Engineer: The target is a GCN5 family acetyltransferase from Rossellomorea marisflavi: MILPPHNGVIVTRDFDQSRLMEIQEVYHSVGWNKHSLDVILEIYRKSNVFSMVYVDGRVRGMGRALSDGVFNAAIYDVVTHVDAQQQGLGARIMDDLLDQLAPVSCVHLIATTGNEGFYLKQGLSPLKTGMARYRNEKLEKEYLIKEK

The starting design is a 94-residue minibinder: NEIEEYRKYQYEEKVKRYLETIVNLLFEILKEDEKKAKIFLEIVVLFVKALFTDDKKERAKILKEIEKKIKKFKKYSPVLADFLSDFLEVIKKR

Structure prediction before any mutation:
Amino acid sequence: MILPPHNGVIVTRDFDQSRLMEIQEVYHSVGWNKHSLDVILEIYRKSNVFSMVYVDGRVRGMGRALSDGVFNAAIYDVVTHVDAQQQGLGARIMDDLLDQLAPVSCVHLIATTGNEGFYLKQGLSPLKTGMARYRNEKLEKEYLIKEK
Amino acid sequence: NEIEEYRKYQYEEKVKRYLETIVNLLFEILKEDEKKAKIFLEIVVLFVKALFTDDKKERAKILKEIEKKIKKFKKYSPVLADFLSDFLEVIKKR
Repeated sequence: MILPPHNGVIVTRDFDQSRLMEIQEVYHSVGWNKHSLDVILEIYRKSNVFSMVYVDGRVRGMGRALSDGVFNAAIYDVVTHVDAQQQGLGARIMDDLLDQLAPVSCVHLIATTGNEGFYLKQGLSPLKTGMARYRNEKLEKEYLIKEK
Repeated sequence: NEIEEYRKYQYEEKVKRYLETIVNLLFEILKEDEKKAKIFLEIVVLFVKALFTDDKKERAKILKEIEKKIKKFKKYSPVLADFLSDFLEVIKKR
């Protein structure tokens, strides 16, 4: 018999495809319901840096990044299960991702609305010259500067 | 011994998770592309057959057929073909 770690929290750096259903459950728990299994599989297989949090043997938090390993990385989808929030798991994910990305010159992300303070506490700063194009009108209205 | 029992348990749990995922993937594919879903299902049936075949020689034949069909399936979805290939490698370790 193998006992879980104290508090039952394990952080790994591997994407385990056998856990797709659990990963989907995390996305769905925070209202991201367009994450079908094949979409999740595709975006994770196209990512190359992961931080995956297990609580009591189930996936309860994720973070992923795309990195060239030298100059640039983009962090996406730092998400914790609604039932596991307020336990510092998001901070652990970010700490682990930033540790893995320590040799990379530029690490970027776009915070979801209202979560900017969390990333400031993780040592990130707002960008002065961020530029984006969104194909979805809702995302455009939410994230792009409208005035001009 | 306890180490072998633990490894068998972990293998069985991993296979269960893959099978659950496969069933749900099939339903997602069926909504979008009936031809892709049919080919995917053919591969799934072979996986189930391999899991219930105890004769090593016959199981090896089934595993080889699975590999061949996964290669042909790649034109429909490289991502799903890679997923099925990973599951094939899990099954081979039994």

How does it sit?

Analyst: All structures and binding outcomes here are computed, not measured. The binder's helix 1 runs past the target's Ser18, Leu20, Met21, Leu37 and Asp38. On helix 4, its Phe83 rests against target Gln17, Leu20 and Leu41, while its Asp82 and Asp86 form salt bridges with target Arg45.

Engineer: The start is the current lead. What do p.Arg17Lys, p.Asn24Lys and p.Asp82Thr do to it?

Analyst: Predicted affinity is far lower, and no reliable pose emerges. Binder Arg17 originally hydrogen-bonds to target Ser18, and Asn24 touches target Met21. Threonine at 82 lacks the charge to pair with target Arg45, but any of these substitutions could be responsible.

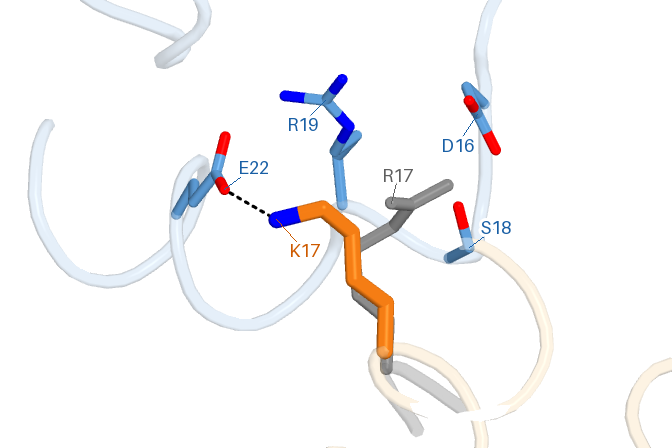
p.Arg17Lys near target Asp16, Ser18 and Arg19, with the old side chain gray, the new one orange and target residues blue. Throughout, dashed lines are the polar contacts of just the one model drawn; the text follows the consensus of the predictions, so the two can differ.

Engineer: And p.Arg17Tyr, p.Thr21Asn and p.Glu28Lys?

Analyst: They rank far worse, with no dependable placement. In the lead, binder Thr21 touches target Leu20, and Glu28 hydrogen-bonds to the backbone of target Leu37 and Asp38. Lysine cannot accept such bonds, though its effect isn't separable from the others.

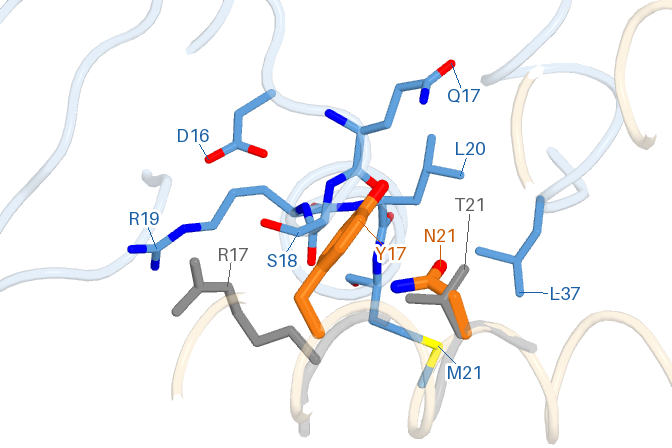
p.Arg17Tyr and p.Thr21Asn laid onto the earlier pose, near target Ser18, Arg19 and Leu20.

Engineer: What about p.Tyr18Phe with p.Glu28Arg?

Analyst: That pair comes out behind in the prediction. Binder Phe18 keeps contact with target Ser18 and adds Gln17. Arg28 replaces a like-charge pairing with a salt bridge to target Asp38, but loses the backbone bonds and the contact with target Leu37. Those may be worth more than the charge match.

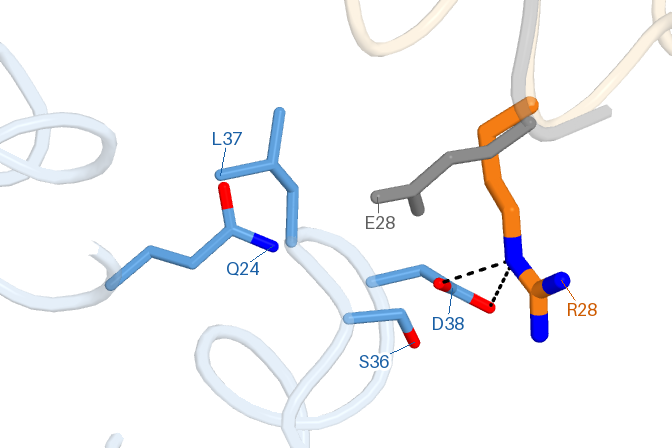
p.Glu28Arg beside target Ser36, Leu37 and Asp38.

Engineer: How does p.Tyr18Thr fare alone?

Analyst: It ranks about level, so the lead stays. The smaller residue only grazes target Ser18. Binder Asp82 also loses target Arg45, and Asp86 its hydrogen bond to target Gln17, suggesting that neither these links nor the ring is essential here.

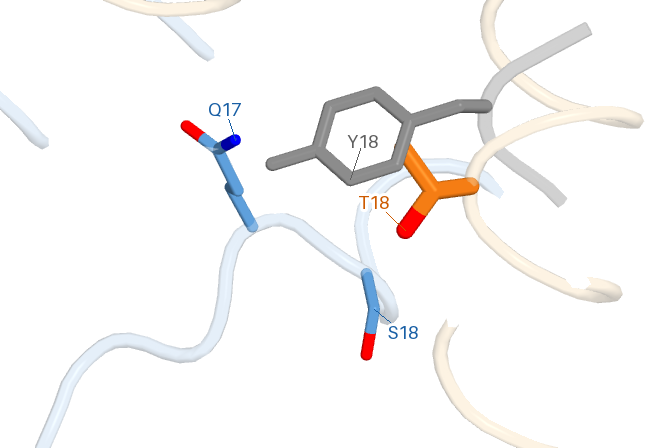
p.Tyr18Thr beside target Gln17 and Ser18.

Engineer: Suppose we combine p.Lys14Gly, p.Glu28Leu and p.Phe83Met?

Analyst: The calculation strongly disfavors that, and the pose is uncertain. Binder Lys14 only brushes target Asp16 and Ser18, but glycine can weaken a helix. Leucine can't make Glu28's hydrogen bonds, and methionine replaces the ring against the target's leucines. All are plausible causes.

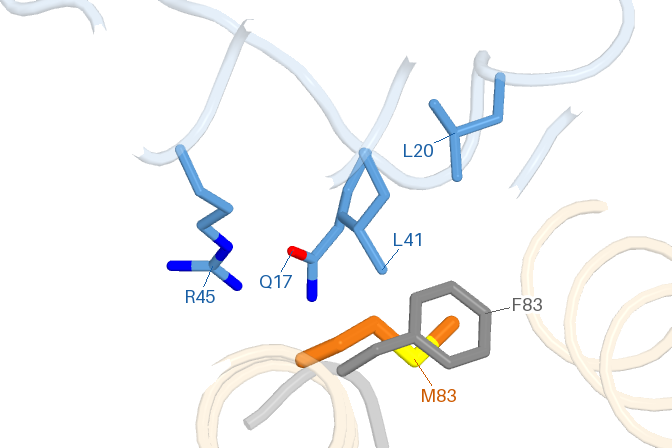
p.Phe83Met among target Gln17, Leu20, Leu41 and Arg45.

Engineer: What happens with p.Leu25Pro and p.Asp86Glu?

Analyst: They fall far behind in the prediction, without a trustworthy pose. Binder Leu25 lies against target Leu37 and Asp38, and proline probably disrupts helix 1 there. Glutamate keeps the charge Asp86 offers target Arg45, though its extra length can't be judged separately.

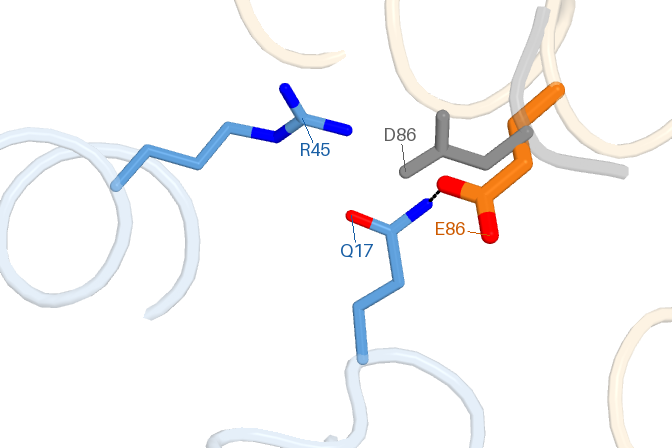
p.Asp86Glu near target Gln17 and Arg45.

Engineer: And p.Asn24Tyr?

Analyst: Predicted affinity is essentially unchanged, and it isn't kept. Tyrosine touches target Met21 just as asparagine does, so the ring seems to fit without adding anything.

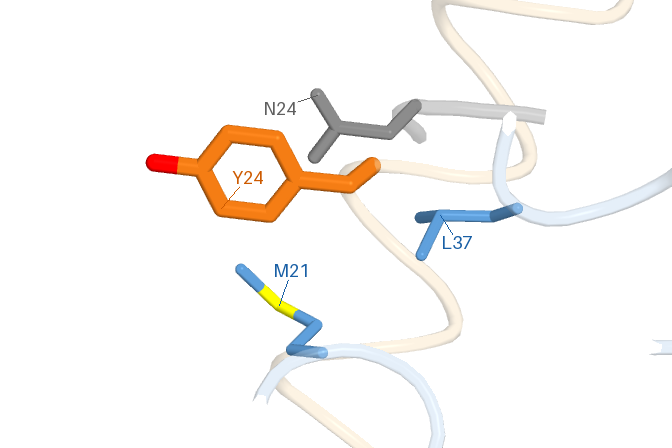
p.Asn24Tyr near target Met21 and Leu37.

Engineer: What does p.Val79Leu do?

Analyst: It ranks better and becomes the current lead. On helix 4, valine contacts target Leu41 and Glu42, and leucine also reaches Arg45. Binder Lys14 settles against target Ser18, while Asp82 stops packing against target Arg45. The longer nonpolar side chain probably fills this spot better.

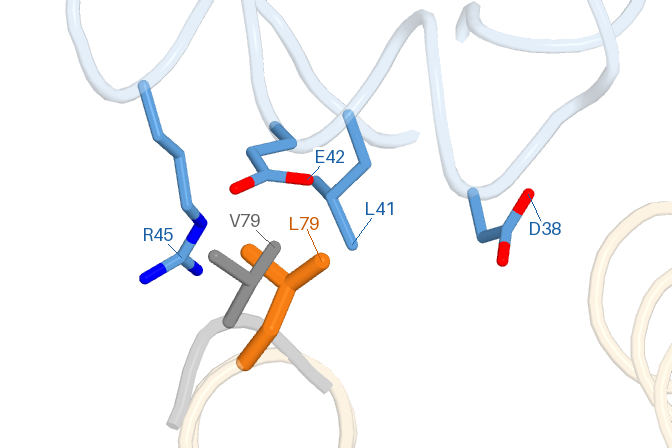
p.Val79Leu beside target Leu41, Glu42 and Arg45.

Engineer: On that background, how do p.Val15Ser and p.Glu32Lys compare?

Analyst: Predicted affinity is higher, and both carry forward. Binder position 15 has no lasting target contact either way, while Lys32 newly grazes target Asp38. Swapping an acid for a base there may help, but the contacts explain little: binder Glu28 actually loses its bond to that residue's backbone, and Phe83's backbone loses one to target Gln17.

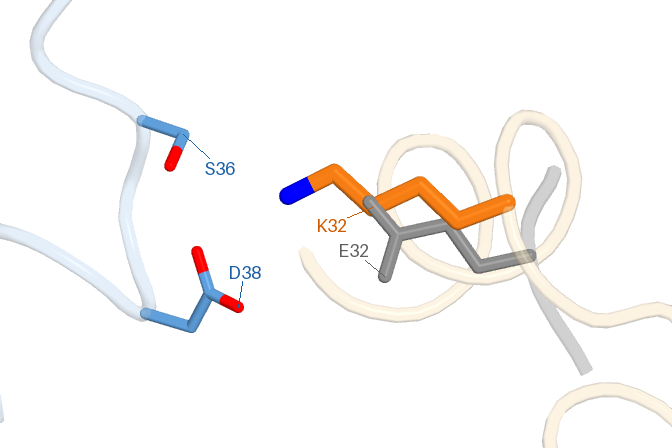
p.Glu32Lys near target Ser36 and Asp38.

Engineer: What does a round with p.Tyr6Arg, p.Tyr18Phe and p.Glu28Arg give?

Analyst: A far worse ranking, and no credible pose. In the current lead, binder Tyr6 touches target Ile2 and hydrogen-bonds to target Leu3's backbone, while Tyr18 bonds to target Gln17. The substitutions at 18 and 28 were already disfavored together, and the changed background prevents blaming Arg6 alone.

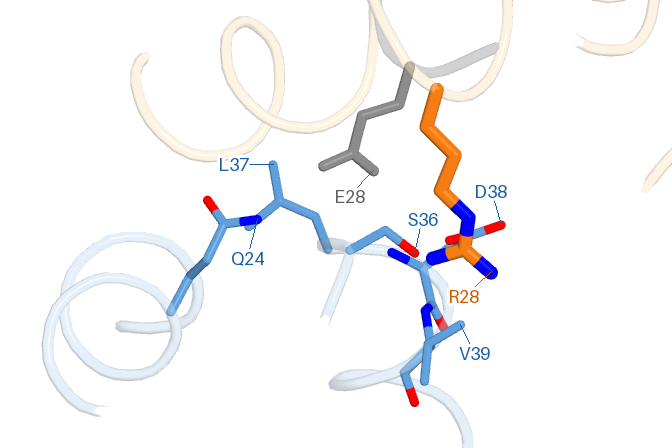
p.Glu28Arg laid onto the earlier pose, near target Ser36, Leu37 and Asp38.

Engineer: How about p.Gln10Arg and p.Arg17Phe?

Analyst: Predicted affinity drops sharply. Binder Gln10 touches target Ile2 and bonds to target Leu3's backbone, whereas arginine makes no stable contact. Phe17 still lies against target Ser18 and Arg19 but loses the hydrogen bond. New salt bridges, from binder Glu13 to target Arg19 and binder Lys14 to target Asp16, apparently don't compensate.

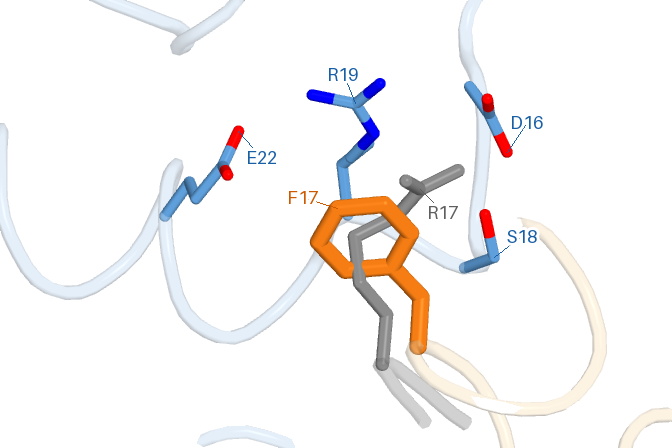
p.Arg17Phe near target Asp16, Ser18 and Arg19.

Engineer: And p.Leu25Phe with p.Lys32Met?

Analyst: The calculation strongly disfavors them and can't place the binder confidently. A ring may crowd Leu25's spot against target Leu37 and Asp38, and methionine removes the positive charge near that aspartate.

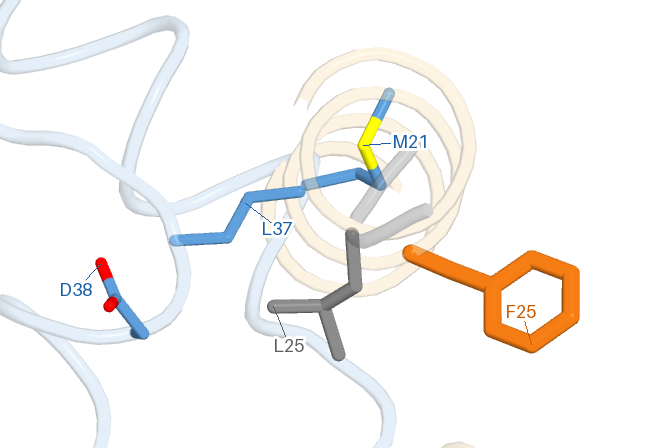
p.Leu25Phe laid onto the earlier pose, near target Met21, Leu37 and Asp38.

Engineer: Where do p.Asn24Thr and p.Phe83Leu land?

Analyst: Behind the current lead in the prediction. Binder Thr24 trades target Met21 for Leu37. Leu83 keeps target Gln17 and Leu41 but misses Leu20, and binder Asp86 loses its salt bridge to target Arg45. The ring's reach may matter, though the substitutions aren't separated.

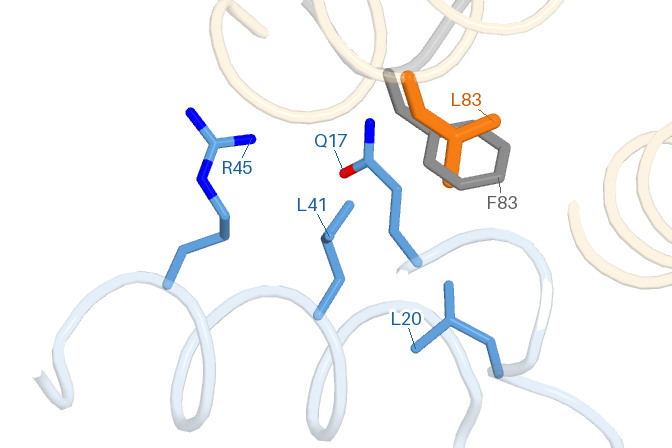
p.Phe83Leu among target Gln17, Leu20, Leu41 and Arg45.

Engineer: What of p.Gln10Met, p.Leu25Phe and p.Asp86Ser?

Analyst: That set ranks worse. Binder Phe25 fits this time, adding target Leu20 and Leu41 to its contacts, so crowding is a doubtful explanation for the earlier result. But Met10 lets go of the target's N-terminus, and Ser86 keeps the hydrogen bond to target Gln17 while losing the Arg45 bridge. These losses may outweigh the added packing.

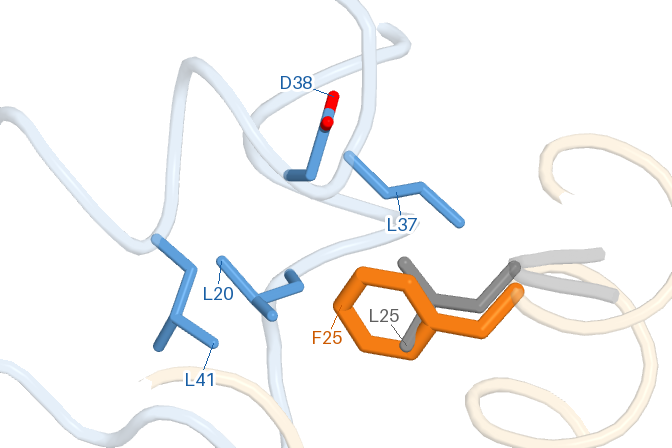
p.Leu25Phe among target Leu20, Leu37, Asp38 and Leu41.

Engineer: And p.Thr21Val, p.Phe52Glu and p.Leu63Ala?

Analyst: They come out ahead in the prediction and join the current lead. Binder Val21 touches target Leu20 as threonine did, with a methyl replacing the hydroxyl, which should suit a leucine neighbor. Positions 52 and 63, on helices 2 and 3, have no lasting target contact before or after. Indirect effects are possible, so valine can't take sole credit.

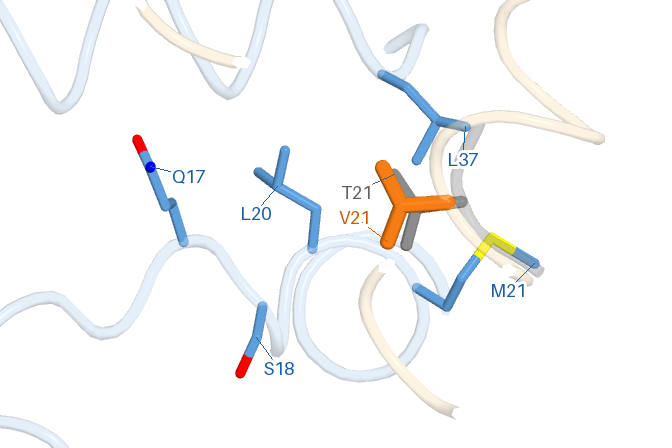
p.Thr21Val near target Leu20 and Met21.

Engineer: What about p.Arg17Asn and p.Glu28Asp?

Analyst: Predicted affinity is lower, so the lead stands. Binder Arg17 now bridges to target Asp16 and hydrogen-bonds to Ser18, whereas asparagine merely touches that serine. Asp28 only skims target Ser36 and Leu37, losing the backbone bond. Both replacements seem too short.

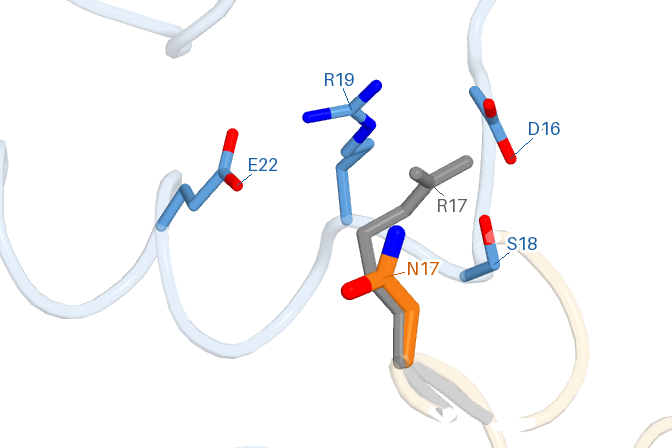
p.Arg17Asn near target Asp16, Ser18 and Arg19.

Engineer: Which design is best overall?

Analyst: The one carrying p.Val15Ser, p.Thr21Val, p.Glu32Lys, p.Phe52Glu, p.Leu63Ala and p.Val79Leu. It ranks far better than the start, with a confidently predicted interface.

Its sequence is: NEIEEYRKYQYEEKSKRYLEVIVNLLFEILKKDEKKAKIFLEIVVLFVKALETDDKKERAKIAKEIEKKIKKFKKYSPLLADFLSDFLEVIKKR

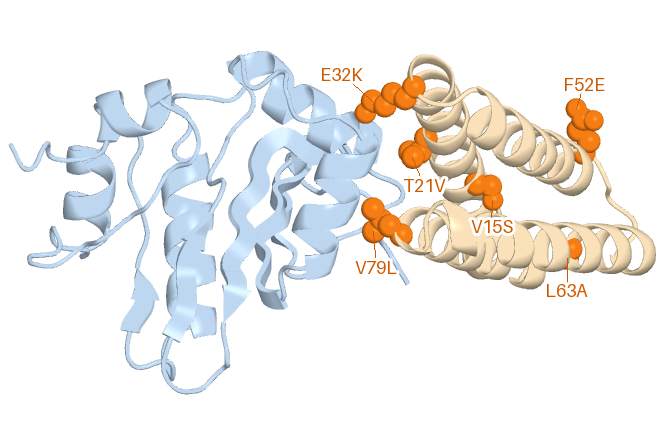
The final complex, with the target pale blue, the binder pale orange and side chains that differ from the start as orange spheres.

Engineer: So what does this target want from a binder?

Analyst: The predictions favor nonpolar side chains against the target's Leu20, Leu37 and Leu41: the binder's Val21, Leu25, Leu79 and Phe83. Of these, only Leu79 shows a gain in isolation.

Around that core, they favor polar side chains with enough reach. Binder Arg17 meets target Asp16 and Ser18, Glu28 bonds to target Leu37's backbone, and Asp86 pairs with target Arg45, supported by Asp82. Binder Tyr6 holds the target's N-terminus, while positions 18 and 24 show some tolerance.

They argue against proline within helix 1, a smaller residue at 83, and replacing Gln10, Arg17 or Glu28, although that evidence comes from combined substitutions. Arg17 and Glu28 both sit near like charges on the target, yet every variant that changes either ranks worse, so check which hydrogen bonds a residue makes before correcting its charge.